# Side-chain replacements in a minibinder against a halobacterial GrpB family protein

Target, a GrpB family protein from Halobacteria (possibly a single domain): MDPREEVRLEPDPVWTDRYERERERIEAVSDDGLLGVFHVGSTALPGVPGKPELDVLAVYEAYDPMRAAAEAIAGDSFELSTDDGECIVLSRWKNGRAVFLKLHVQGDERVENQLLFREYLRENADARREYETTKREAAAANREDPRAYIEAKTETVASLLADAREAGYTERLPLFV

Starting minibinder, 66 residues: RSPTEERLSLVRARLDQLKDLKIQLIGKLAGDPEAKAEAEKKLEKDRNKYAKEKEELKEEVERERQ

In silico complex, binder last:
Amino acid sequence: MDPREEVRLEPDPVWTDRYERERERIEAVSDDGLLGVFHVGSTALPGVPGKPELDVLAVYEAYDPMRAAAEAIAGDSFELSTDDGECIVLSRWKNGRAVFLKLHVQGDERVENQLLFREYLRENADARREYETTKREAAAANREDPRAYIEAKTETVASLLADAREAGYTERLPLFV
Amino acid sequence: RSPTEERLSLVRARLDQLKDLKIQLIGKLAGDPEAKAEAEKKLEKDRNKYAKEKEELKEEVERERQ
């Protein structure tokens, strides 16, 4: 562990700068149906080294404005990877690094979960360590078994979300959630 | 939230994570079609198992509400 990384209380500014560029992209193509854009995933957390993935959450009033924004973004560098009717994932790959734009309609449980997870882990170093330890151990023990890895990770996330709710973190979320 | 609804939420989270993993593998294996096809086949098997569990839990939640 690098002692200099232990004093960092904010996400790495490089990730914040890259998030802001993607936020601007989403806002530029979206109409009044866009409710908010958020930096999520591990790069939105302090002290998380070596992650090659940027995750951006955008929340929309309804499916139609969400789909329109997704189609406006899709093209040169972003691929529309999936659409399940409540969430559209767009992905861009460059130099082995990924950017995921996850567009959701409001009311999708995944919106609350992602924001709650972010708020809790930003303030709780023990929770960050538990999450990182789980990911590392599951990856090492289950290198060729994605089901076991997924099950370990999702169970830990569910436990941490329960802790976050008990600690009152739902009060921190935007009103549209 | 009932225990059945909590299990349904967990299975949905697993399906969502499997979706993300598939997207990541497709990106990483873009230059190796045979490896990509094999990885997709394995992930689809797991997806089918979770999808079946999800539908069973949805039916159980509906029965409990009645």

In the starting model, binder helix 1 ran from the target helix bearing I150, K153, T154 and E155, past target R110, to the strands bearing V89, W93, F100 and K102. Binder helix 2 lay against target P146, R147 and E151. All structures and changes in binding were predicted by computation, and none was checked by measurement.

Each trial was compared with the parent sequence, the best design at that point. All replacements were in the binder and were made in pairs, so their individual effects could not be separated.

## Helix 1 and its flanking residues

Trial 1 introduced Q17H/Q24M, and computed binding went down sharply. In the parent, Q17 lay against target I150 and T154 and hydrogen-bonded to K153, while Q24 hydrogen-bonded to target E53 and rested on F100. The variant could not be placed reliably, perhaps because neither new side chain reproduced those interactions.

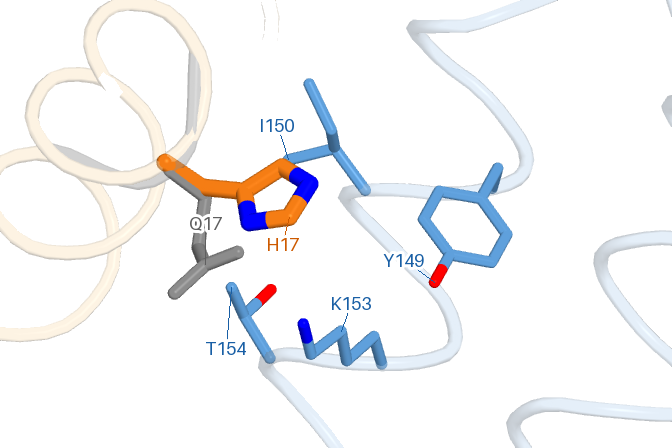
Q17H overlaid on the parent pose near target I150, K153 and T154, with the old side chain gray, the new one orange and target residues blue. Each close-up shows one of several predicted models, with close polar atoms joined by dashes; the text goes by what most predictions agree on, which may be fewer bonds.

In trial 2, L21W/K28M was expected to hurt greatly. L21 had only grazed target P146 and I150, and K28, in the loop after helix 1, had rested on target W93. No dependable binding mode emerged. The bulky indole may have lacked room, or methionine may have been a poor substitute beside W93.

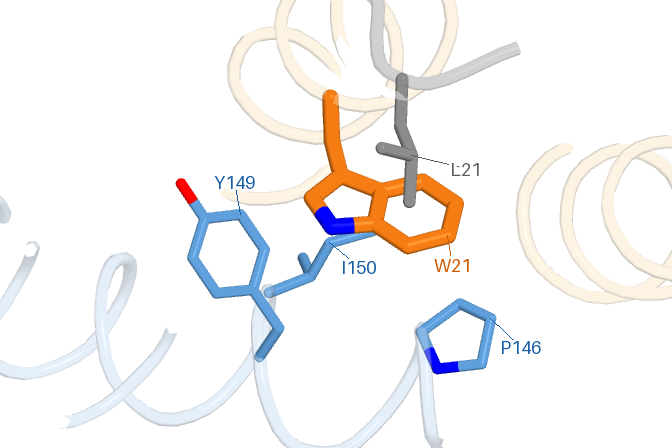
L21W beside target P146, Y149 and I150.

With L18M/K19H, in trial 3, computed binding fell steeply. M18 kept the leucine's contact with target I150. K19 had packed against target T82, close to the like charge of R110, whereas H19 merely brushed that area. Binder R12, A13 and D16 gained contacts with target E109, A158 and N113, respectively, but binder R14 lost its packing on target I150, E151 and T154. That loss may have outweighed the gains.

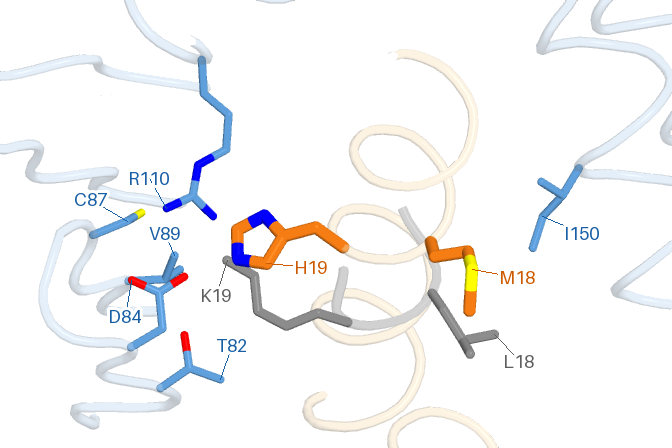
L18M and K19H with target T82, V89, R110 and I150.

Trial 4 tested D16Q/K49E, which was expected to hurt considerably. The salt bridge from D16 to target R110 gave way to a hydrogen bond and packing. On helix 2, E49 turned a like-charge approach to target R147 into a salt bridge, and binder K19 gained one with target D84. These largely favorable contacts did not explain the outcome, although the negative charge at position 16 may have mattered.

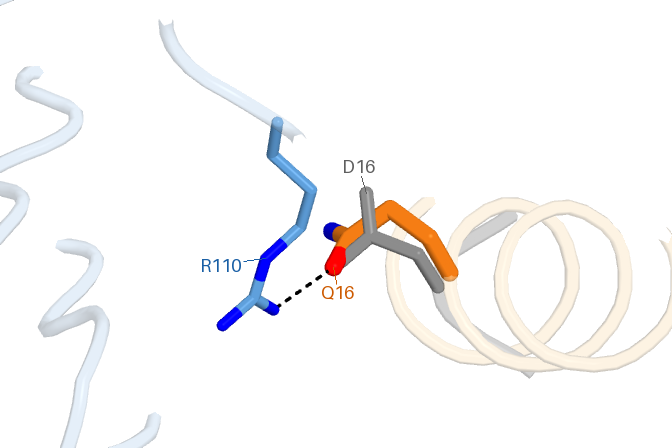
D16Q next to target R110.

R1I/L18Y followed in trial 5, and computed binding dropped far below the parent's. The N-terminal R1 had made only glancing contact with target E109, while L18 packed against target I150. The variant's position was uncertain, but a tyrosine ring plausibly fitted that aliphatic contact poorly.

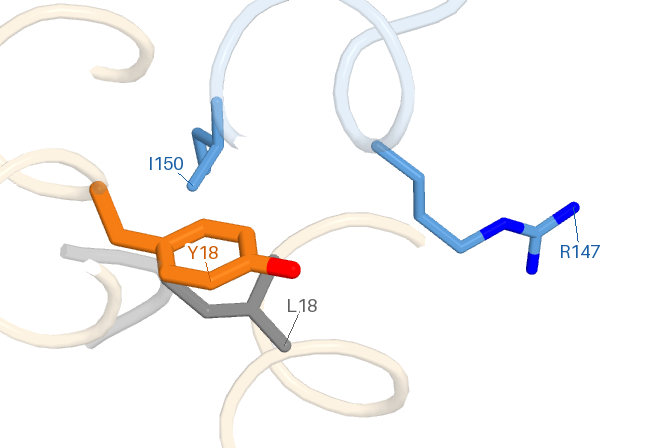
L18Y near target R147 and I150.

In trial 6, L10F/D16Y was expected to hurt badly. L10 had lain against target T154 and E155, and D16 had paired with target R110. Both became aromatic, adding bulk and removing a complementary charge, either of which could explain why no reliable complex was obtained.

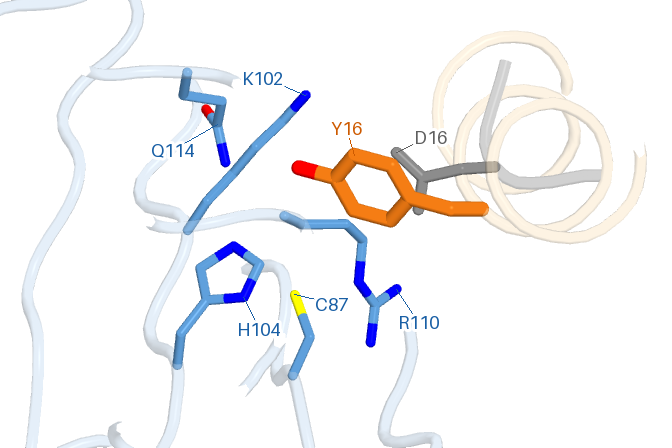
D16Y overlaid on the parent pose, among target K102, H104, R110 and Q114.

## Helix 2 and the adjoining face of helix 1

Computed binding went down markedly with D46A/K49E in trial 7. D46 had packed against target R147, and K49 had placed a positive charge near the same arginine. Alanine shortened the first side chain and glutamate reversed the charge of the second, leaving no trustworthy placement. As in trial 4, offering R147 an acidic partner at position 49 was not enough to make the pair favorable.

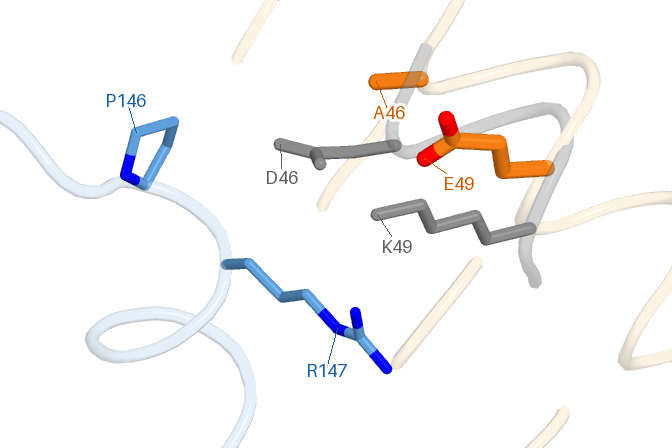
D46A and K49E overlaid on the parent pose, beside target P146 and R147.

Trial 8 combined L18R/L43F and was expected to hurt substantially. The leucines had covered target I150 and P146, respectively. The model did not settle on a clear arrangement, possibly because a charged group and a rigid ring suited these small nonpolar surfaces less well.

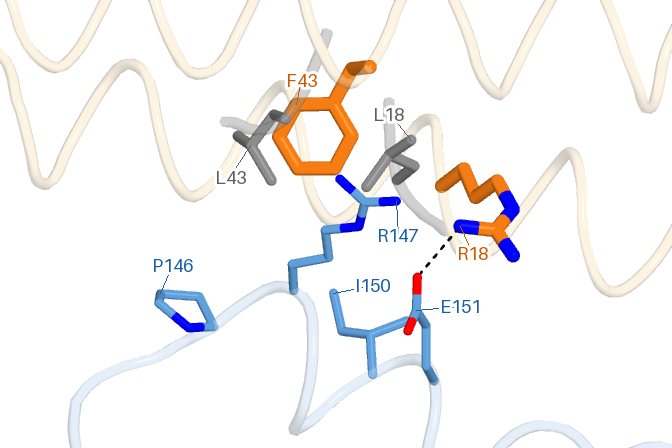
L18R and L43F with target P146, R147, I150 and E151.

For L18D/Y50F, in trial 9, computed binding again went down by a wide margin. Aspartate put a charge where L18 had met target I150. Phenylalanine retained the ring that had lain on target R147 but lacked the hydroxyl needed for the hydrogen bond to target E151. Either change could have contributed, but the predicted complex was too uncertain to interpret.

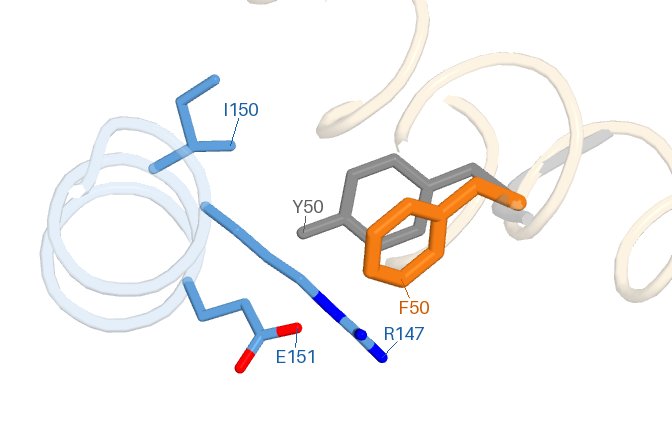
Y50F overlaid on the parent pose near target R147, I150 and E151.

S9H/R14E, in trial 10, was expected to hurt severely. S9 had hydrogen-bonded to target E109, and R14 had stretched across target I150, E151 and T154 to form a salt bridge with E155. No credible pose was found. A glutamate at position 14 would probably have been repelled by the two target glutamates.

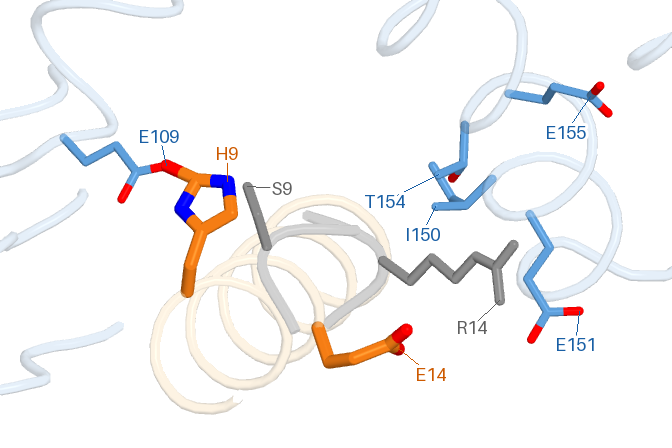
S9H and R14E with target E109, I150, E151, T154 and E155.

Trial 11 made the replacements R14L/Y50H, and computed binding fell heavily. Leucine could not keep the salt bridge to target E155, and the shorter histidine may not have spanned target R147 and E151 as tyrosine had. The binding mode was again unresolved. Together with trial 10, this suggested that position 14 benefited from both length and positive charge.

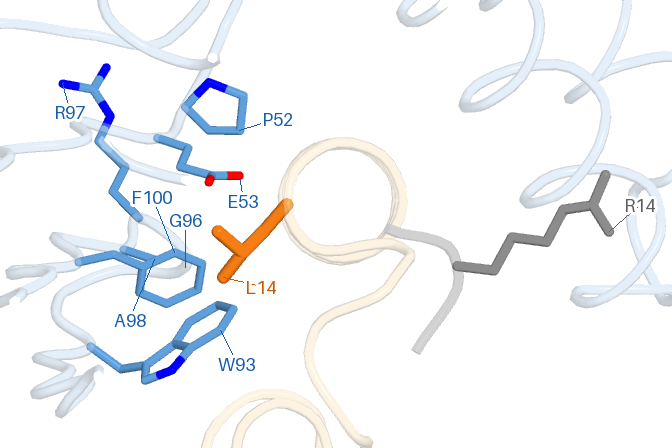
R14L overlaid on the parent pose, with target P52, E53, W93 and F100 among the residues drawn.

## Helix 1 and the connecting loop

In trial 12, R12K/L29P raised computed binding. Neither original residue had made steady contact with the target. K12 only brushed target E109, but P29 packed against target W93, and the backbone of binder G27 gained a hydrogen bond to that tryptophan. Proline restricts the backbone and stacks well on aromatic rings, so it may have held the loop against W93. This variant became the parent sequence.

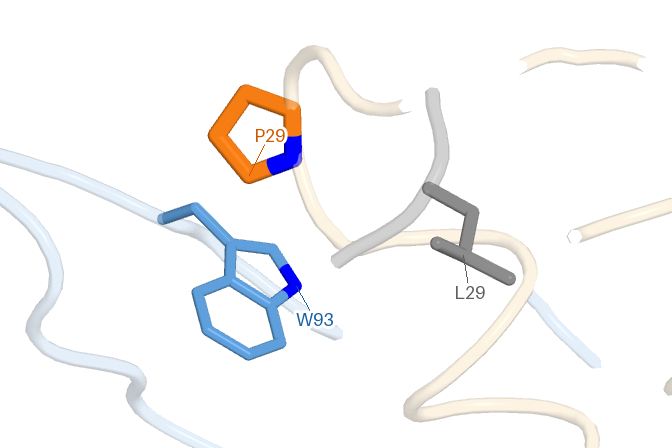
L29P beside target W93, with the earlier binder overlaid on the new pose.

Trial 13 added Q17E/Q24F, which was expected to help. E17 kept the packing on target I150 and K153 and turned the hydrogen bond with K153 into a salt bridge. F24 gave up the hydrogen bond to target E53 but settled among target K51, P52, E53, W93, A98 and F100, with a backbone hydrogen bond to W93. Binder G27 lost its bond to W93, while binder D20 gained packing on target F100.

Histidine and methionine at the same positions had fared very differently in trial 1, albeit in an earlier parent. The contrast suggested that charge pairing at 17, a broad aromatic surface at 24, or both were responsible. Both replacements were carried into the new parent sequence.

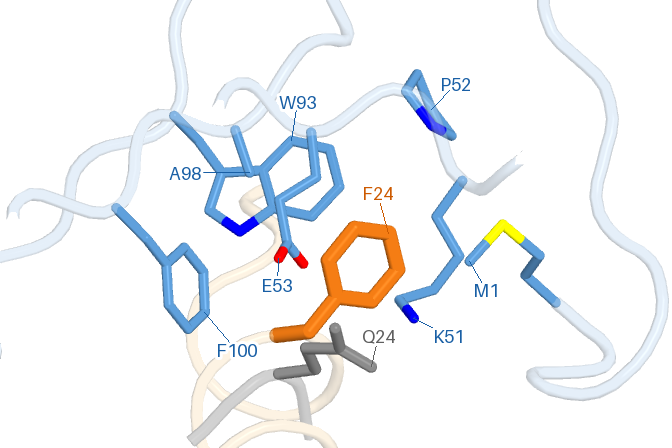
Q24F among target K51, P52, E53, W93, A98 and F100.

## The contact faces of both helices

With L10W/L21I, in trial 14, computed binding went down strongly. In this parent, L10 lay on target T154 and E155, and L21 packed against target P3. The variant had no well-defined placement. Tryptophan may have been too large at position 10, as phenylalanine may have been in trial 6, and β-branched isoleucine may have suited the helix less well than leucine.

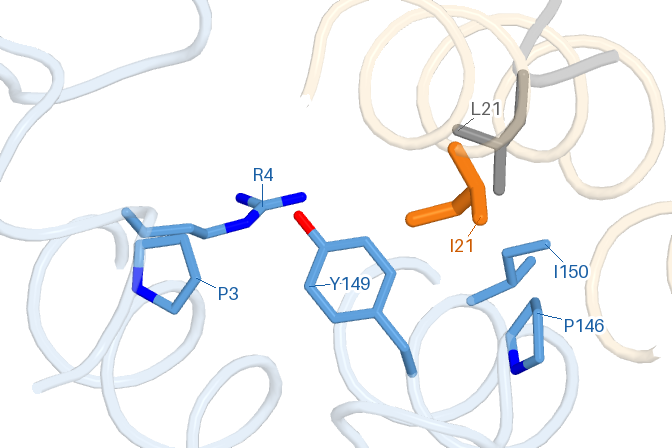
L21I near target P3, R4, P146, Y149 and I150.

Trial 15, D16E/D20N, left computed binding essentially unchanged, and the parent sequence was retained. E16 preserved the salt bridge to target R110 and added packing against it, while remaining near the like charge of target D84. N20 stayed against target F100 but lost the salt bridge to target K102. The changes may have offset each other, or both may have been minor.

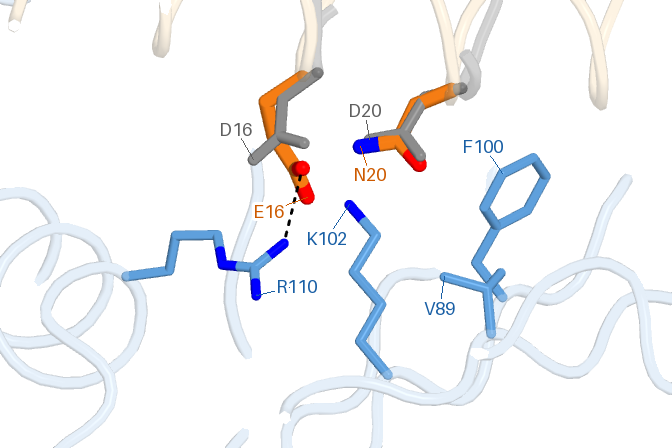
D16E and D20N with target V89, F100, K102 and R110.

In trial 16, L21F/D46G was expected to hurt a great deal. L21 had packed on target P3, and D46 on target R147, near the like charge of D145. Neither new residue kept a steady contact, and the binder shifted. Binder R14 lost its packing on target I150, and binder E17 its packing on target K153. Glycine may have loosened helix 2, or the larger ring at 21 may have displaced helix 1.

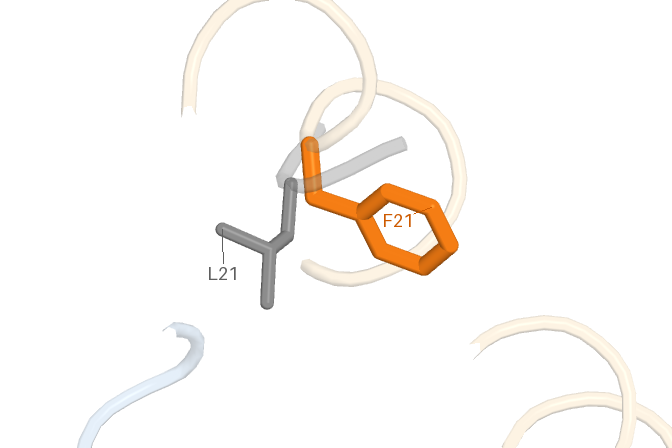
L21F with the parent overlaid on the new pose, where no target residue was close enough to be drawn.

## The interface as a whole

The best design came from trial 13 and carried R12K/Q17E/Q24F/L29P. Its computed binding was far above that of the starting design, and its interface was predicted with confidence.

Its sequence: RSPTEERLSLVKARLDELKDLKIFLIGKPAGDPEAKAEAEKKLEKDRNKYAKEKEELKEEVERERQ

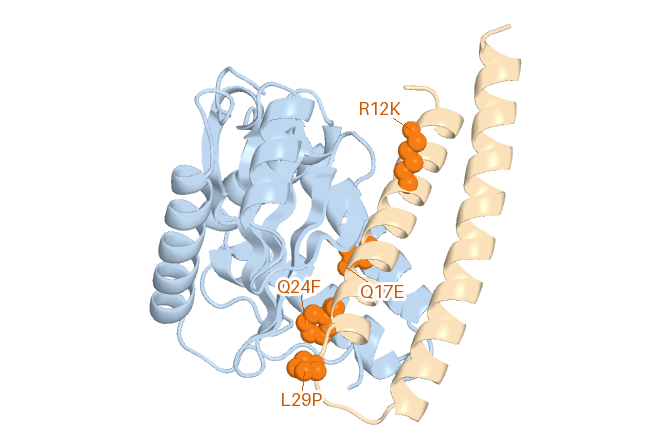
The final complex, with the target pale blue, the binder pale orange and the side chains that differ from the start as orange spheres.

The predictions favored a binder that covered the patch around target W93 and F100, using an aromatic ring at position 24, an aliphatic side chain at 23, and K28 and P29 in the loop. Along helix 1, they favored complementary charges: arginine at 14 for target E155, glutamate at 17 for target K153, and either acid at 16 for target R110. The salt bridge from binder D20 to target K102 appeared dispensable, at least alongside D16E.

Leucine remained the preferred residue at binder positions 10, 18, 21 and 43, against target T154, I150, P3 and P146, respectively. On helix 2, D46 and Y50 packed against target R147, with the tyrosine hydroxyl reaching target E151.

Within the limits of paired replacements, the predictions argued against putting aromatic rings in place of those leucines, adding charge at 18, removing the charge at 14 or 16, shortening 46, replacing the tyrosine at 50, or relying on glutamate at 49 to improve the fit.